The surface our binder covers runs across the edge of a sheet, the helices beside it and some nearby loops, mixing hydrophobic side chains with charged ones. It belongs to a response regulatory domain-containing protein from Alphaproteobacteria. Every structure and binding effect here is computed, not measured.

Here is the target: MSLPVPACPPDTELPDAIVRKTVLVIDDDITHRAVICRVADRAGFAAIGAETVEDAELLLGSHQFDCVTLDISLGARSGYDVLKALAKLGFDKPVLIVSGLDVAACRDAAEAARRLALDAVDPLQKPIDPAALRVRLDAARRRPGHIAV

And here is the starting minibinder: MKFRIYKYSDNVAYFYIDGRKFILRLPRRDEYAVDHRDLFIRILENANPKNVDRIIEIIKRELSQFLPVDADIDEVMEKIRKALKEQ

Co-folded model of the target and the binder:
């Protein structure tokens, strides 16, 4: 039995429900972004995508994300610009680097993030294995670096 | 301006702008659809006159992946844009 959509919803303000943790998915490929967003949803995150560094910077200034996934090969600007922006903001939540680049480039990006004092977790190469991505997102969701005051 | 968002179910939200109700219906959640309405609402609540135009463009792009909606999403977002810029 499915629940009907009410004809006249209540006029009360939207209740403060349990808030899902959030992830910013930074990737200029619409298909890859959609896959990551789907896995993030199943791992208990709400996700929003950013195609460019500029959009990522804007969203990072508008919301405190609990996790970021970053394609280091991002468009006209390097994904390294995103790492610098995260560091400037003092971002202390997990950063997952995802890239179609070779293993050495992925490792180098993760090390650069760590030198910026970011919490860079083990990176992933594309094509993304959904199971491997899910494991990393589950771990990120459980990390305690986002205590509400 | 009074701006209030009411989430009624996984795929239905109501927006109140100065007492007038607007209904947003997203496709039902399925294996290919991702429902991020709670996050989008929170980002809109933090928007300000300087960034609201670009934030609305980003959210419209994200929402277009879930078409169709019962309400004209462009009309709703334009009313939100105007309300936030007049604050």
């Amino acid at each position: 039995m499915s629940l009907p959509v009410p004809a006249c919803p209540p006029d009360t303000e939207l209740p403060d429900a349990i808030v899902r943790k959030t992830v910013l998915v930074i990737d200029d490929d619409i298909t890859h972004r959609a896959v990551i967003c789907r896995v993030a949803d199943r791992a208990g995150f709400a996700a929003i995508g950013a195609e460019t560094v500029e959009d990522a910077e804007l969203l990072l200034g508008s919301h405190q994300f609990d996790c970021v996934t970053l394609d280091i090969s991002l468009g006209a600007r390097s994904g390294y610009d995103v790492l610098k922006a995260l560091a400037k903001l003092g971002f202390d939540k997990p950063v997952l680097i995802v890239s179609g680049l070779d293993v050495a480039a992925c490792r180098d990006a993760a090390e650069a993030a760590r030198r910026l004092a970011l919490d860079a977790v083990d990176p992933l190469q594309k094509p993304i294995d959904p199971a491997a991505l899910r494991v990393r997102l589950d771990a990120a969701r459980r990390r305690p670096g986002h205590i509400a005051v | 301006m009074k701006f209030r968002i009411y989430k009624y179910s996984d795929n239905v939200a109501y927006f109140y702008i100065d007492g007038r109700k607007f209904i947003l219906r997203l496709p039902r959640r399925d294996e290919y659809a991702v429902d991020h309405r709670d996050l989008f609402i929170r980002i809109l609540e933090n928007a300000n006159p300087k960034n609201v135009d670009r934030i609305i463009e980003i959210i419209k792009r994200e929402l277009s992946q879930f078409l169709p909606v019962d309400a004209d999403i462009d009309e709703v977002m334009e009313k939100i844009r105007k309300a936030l810029k007049e604050q």

The binder presents two helices, and every replacement is made in the binder. We begin with Y6->F + I59->K. Y6, in a loop, rests against target L14, while I59, in the second helix, just grazes target I48. The predicted consequence is weakened binding. No reliable pose emerges. Either the lost hydroxyl or a charge near a hydrophobic patch could be responsible, and we keep the starting design.

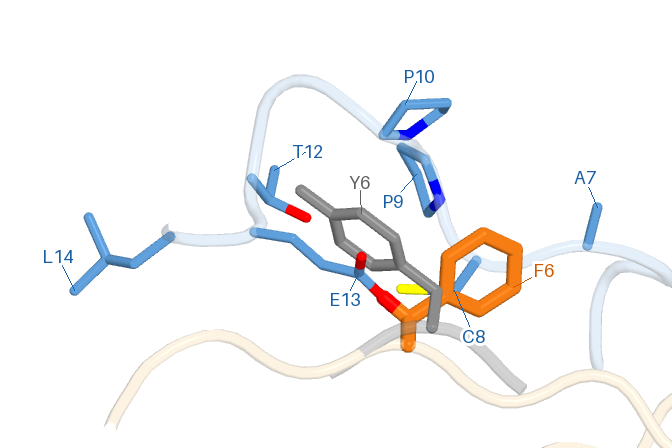
Y6->F near target P9, E13 and L14, with the old side chain gray, the new one orange and target residues blue. These views use one predicted model apiece and draw its polar contacts as dashes; only those that persist from model to model count as bonds in the text.

Next is Y6->L alone, at that same contact with target L14. The predicted interface is better than the starting one. Leucine keeps the contact, binder K21 gains one with target C8, and binder I55 loses target L58. Perhaps an aliphatic side chain fits this loop better than a ring. We carry Y6->L forward.

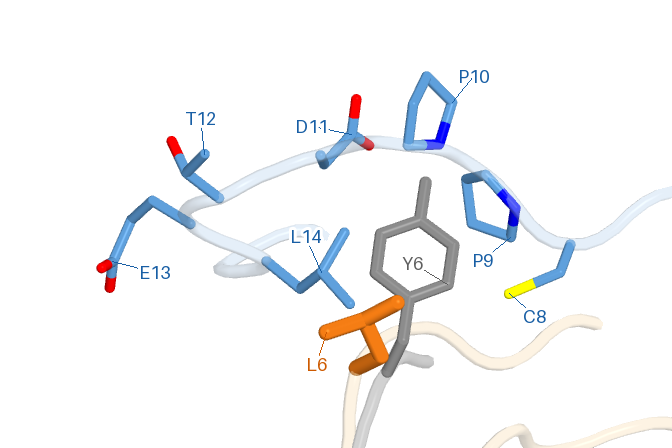
Y6->L near target P9, E13 and L14.

Take I23->L + L39->V + N51->L. Strand residue I23 touches target V5, and loop residue N51 touches target L58. L39, in the first helix, nestles among target T22, A46, A47, I48, H63 and F65. With these replacements, predicted binding gets much worse, and the placement becomes uncertain. Valine may be too short for that pocket, though the other replacements could contribute.

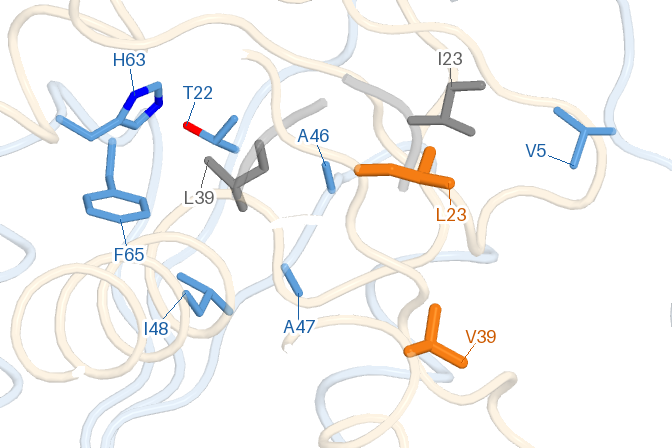
L39->V and I23->L laid onto the earlier pose, with target V5, T22, I48 and H63.

In I5->Q + Q65->E, loop residue I5 brushes target L14, and Q65, in the second helix, lies against target I30. If both are made, the binder is expected to bind better. Q5 has no lasting contact, but E65 forms a salt bridge with target R38. That charge pairing is a plausible reason, although neither replacement is tested alone. Binder K21 loses target C8, and binder L39 loses target F65. Both replacements join the best design so far.

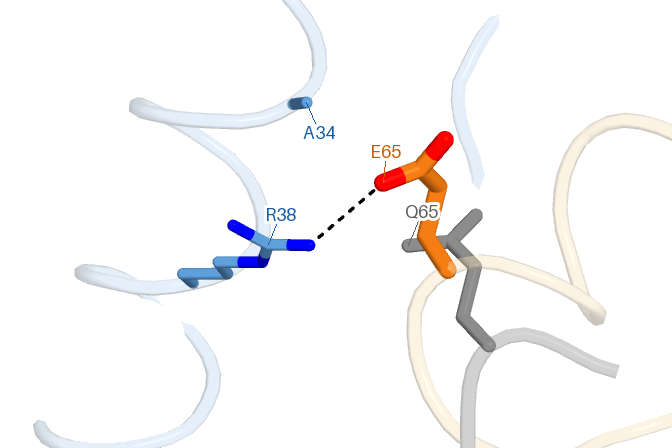
Q65->E near target A34 and R38, with the old binder laid onto the new pose.

Now consider L39->T + I58->L. L39 fills its pocket, and I58, in the second helix, leans on target D55 and L59. The predicted consequence is greatly weakened binding, with no dependable pose. A small polar threonine probably serves a largely hydrophobic pocket poorly, but reshaping position 58 may also matter.

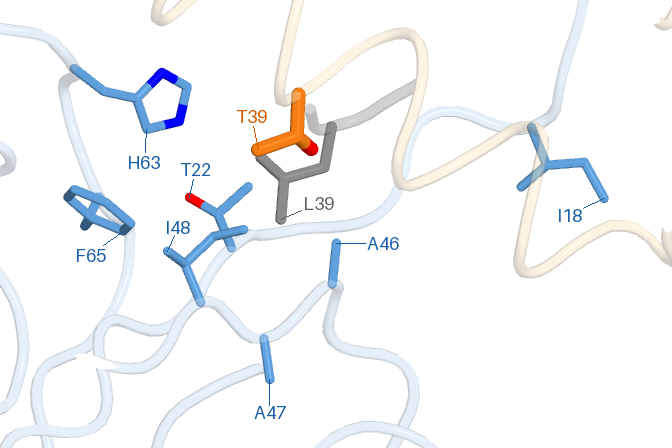
L39->T among target T22, A46, I48 and H63.

We turn to K21->R + D35->E + F66->H. K21 now has no regular partner, D35 in the first helix makes a salt bridge with target R20, and F66 touches target C37. The modelled interface is about equal to that of the best design so far. E35 preserves the bridge, while R21 and H66 make no stable contact. The pose shifts and binder E62 loses its bridge to target R33, apparently at little net cost. We leave these replacements behind.

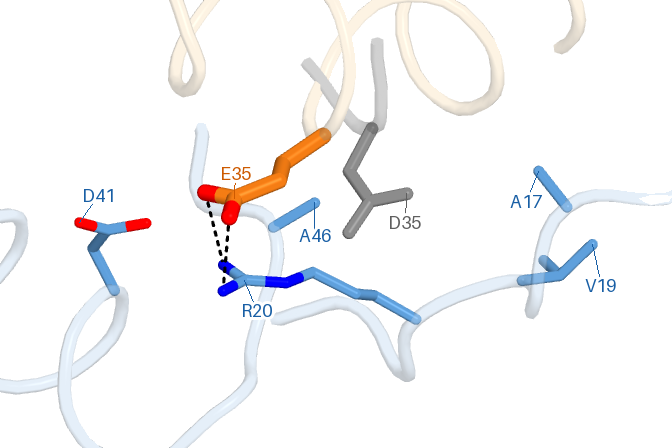
D35->E near target R20, D41 and A46.

The next design is R4->K + L39->Y. Loop residue R4 has no consistent target contact, whereas L39 meets target T22, A46, I48 and H63. When it comes to this pair, predicted binding gets far worse. The binder cannot be placed with confidence. I suspect tyrosine is too bulky for the pocket, though it is not tested alone.

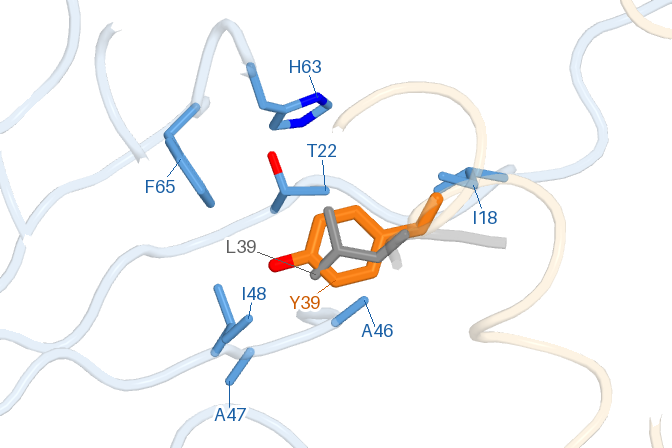
L39->Y laid onto the earlier pose, among target T22, A46, I48 and H63.

Then we have Y8->F + Y14->F + K21->T. Strand residue Y14 touches target V5, while Y8 and K21 have no settled partners. If these are made, the binder is predicted to bind much less well. The pose moves, F14 loses the contact, F8 makes none, and T21 only skims target C8. The missing hydroxyls might help organize the binder, but these contacts hardly explain so large a loss.

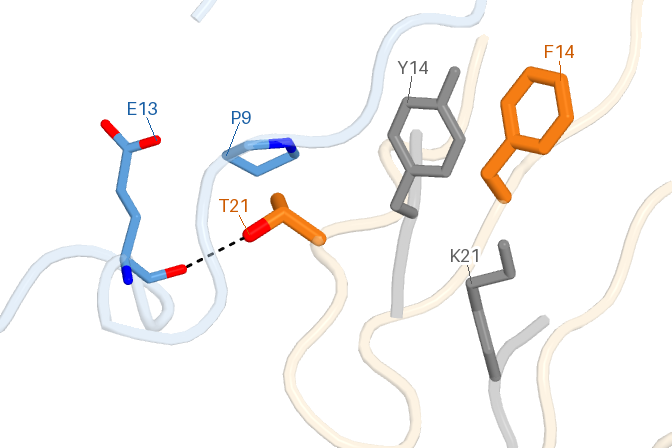
Y14->F and K21->T with target P9 and E13, the old binder laid onto the new pose.

What about Y8->F by itself? This loop tyrosine touches target P9 in the starting design, but has no regular contact in the best design so far. The computed consequence is weakened binding. F8 also finds no partner, and binder E65 gains a contact with target I30. So the hydroxyl seems to matter, for reasons the interface does not reveal.

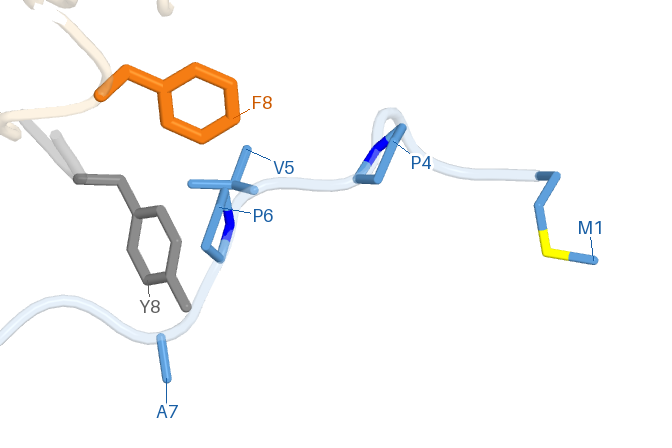
Y8->F near target P4, V5 and P6.

In R42->I + E65->D, first-helix residue R42 lies against target I18 and H63, and E65 pairs with target R38. The predicted interface is far worse than that of the best design so far, and no convincing pose appears. Both side chains get shorter, so either might fail to reach its partners.

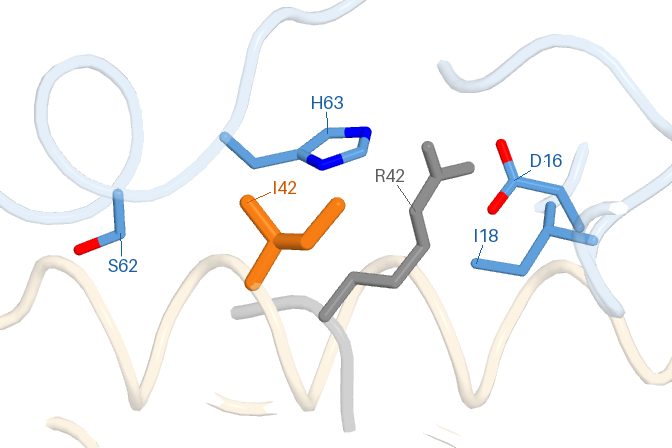
R42->I laid onto the earlier pose, near target D16, I18 and H63.

Y16->L changes a strand residue with no persistent target contact. Here, predicted binding gets worse. Leucine makes no contact either, but the second helix changes partners. Binder E62 loses target R33 and G49, while binder R61 gives up packing against target E51 and gains a hydrogen bond to the target's G49 backbone. The effect is presumably indirect, through the binder's own packing.

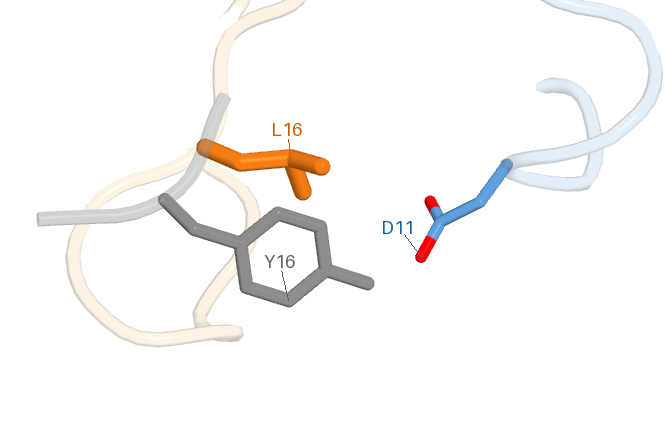
Y16->L with target D11, the old binder laid onto the new pose.

Consider K21->Q + D35->T + R42->Y. K21 has no fixed partner, D35 pairs with target R20, and R42 touches target I18 and H63. If we make these, the binder is expected to bind less well. In a shifted pose, Q21 stays unengaged, and T35 trades the salt bridge for a hydrogen bond to target R20 and also touches target A46. Y42 keeps only target H63. Losing the arginine may be the cost, but this design cannot separate the three.

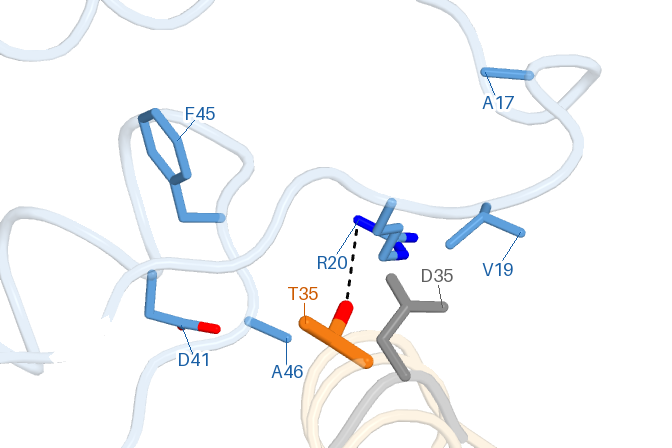
D35->T near target R20, D41 and A46.

Next comes D38->F + L39->I + R61->K. D38 touches target A17 and I18, L39 occupies its pocket, and R61, in the second helix, bridges to target E51 and D55. The predicted consequence is weakened binding. As the pose shifts, F38 finds no partner, I39 loses target H63, and K61 bridges only to target E51. Binder N46 also loses its hydrogen bond to the target's S62 backbone. Any of these losses could contribute.

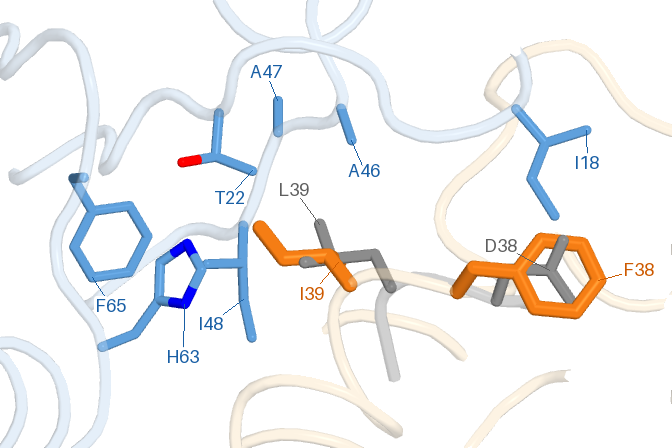
L39->I and D38->F near target I18, T22, I48 and H63.

I23->V trims a strand residue that now only brushes target M1. The modelled interface is about as good as that of the best design so far. Valine has no lasting contact, suggesting that this light touch adds little. We keep isoleucine.

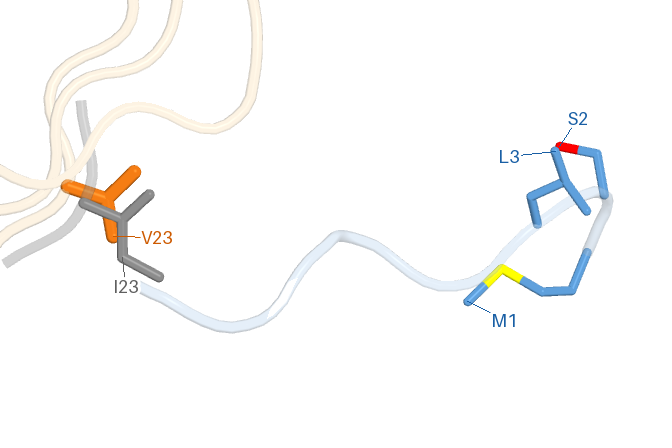
I23->V near target M1, S2 and L3.

R42->E reverses the charge of the residue lying against target I18 and H63. With this replacement, predicted binding gets worse. The pose shifts, and glutamate hydrogen-bonds to target H63 but loses target I18. Arginine's long, positively charged side chain probably suits this spot better.

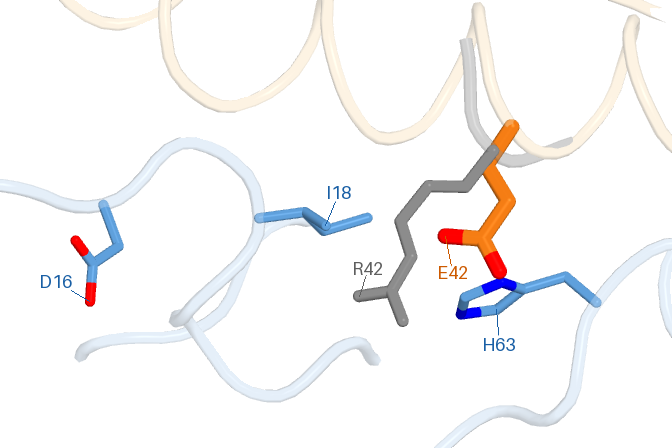
R42->E near target D16, I18 and H63.

Now take Y32->E + D35->A + K50->E. In the first helix, Y32 rests on target D41 and D35 pairs with target R20, while loop residue K50 has no steady partner. If these are made, the binder is predicted to bind better. The pose shifts, E32 and A35 both touch target R20, and E50 remains unengaged. Binder H36 gains a hydrogen bond to target D41, and binder I43 loses target I48. The repositioning may outweigh both the lost salt bridge and the like charges of binder E32 and target D41, but no single replacement can take the credit. All three are kept.

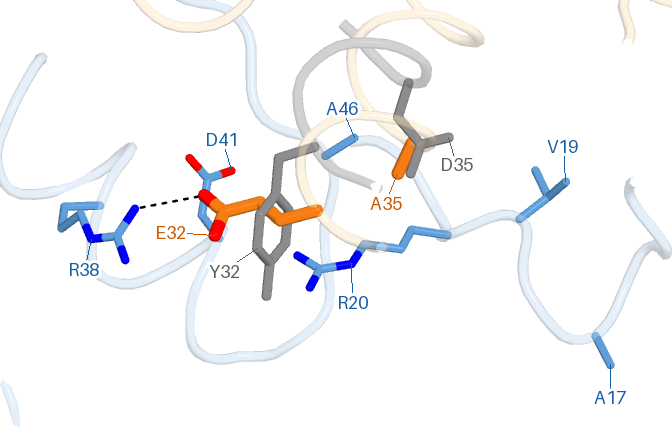
D35->A and Y32->E near target R20, R38 and D41.

That makes this design the best overall. It carries I5->Q + Y6->L + Y32->E + D35->A + K50->E + Q65->E, and is predicted to bind far better than the start, with a confidently modelled interface.

Here is its sequence: MKFRQLKYSDNVAYFYIDGRKFILRLPRRDEEAVAHRDLFIRILENANPENVDRIIEIIKRELSEFLPVDADIDEVMEKIRKALKEQ

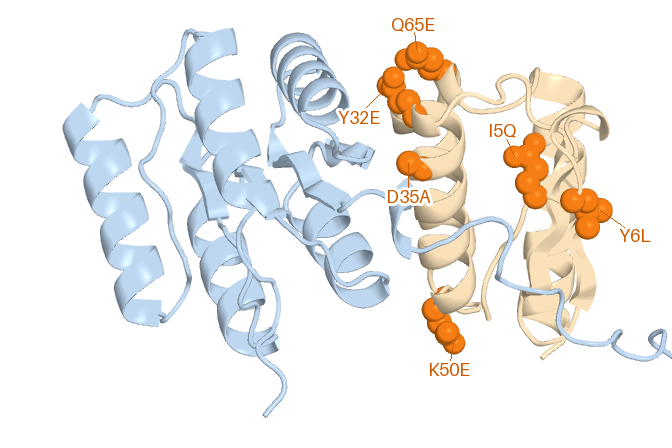
The final complex, with the target pale blue, the binder pale orange and side chains that differ from the start as orange spheres.

So what do the predictions favor? On the binder's first helix, they favor leucine at 39, in the pocket of target T22, A46, I48 and H63, and arginine at 42, beside target H63. Every design replacing either fares worse, although only R42->E is tested alone. Binder H36 and N46 supply hydrogen bonds, and binder E31 pairs with target R20, where position 35 need not be acidic.

Hydrophobic binder residues I43, I55, I58 and L63 cover target L58, L59 and I48. Around them, charges are matched: binder R54 and R61 with target D55, binder R61 with target E51, and binder E62 with target R33. Glutamate at binder position 65 arrives with an improvement, though its bridge to target R38 is not among the final contacts.

Away from the helices, the predictions prefer leucine at binder position 6. They argue against shrinking, enlarging or rebranching L39, against an acid at 42, and against Y8->F or Y16->L, even though those tyrosines make no steady contact with the target.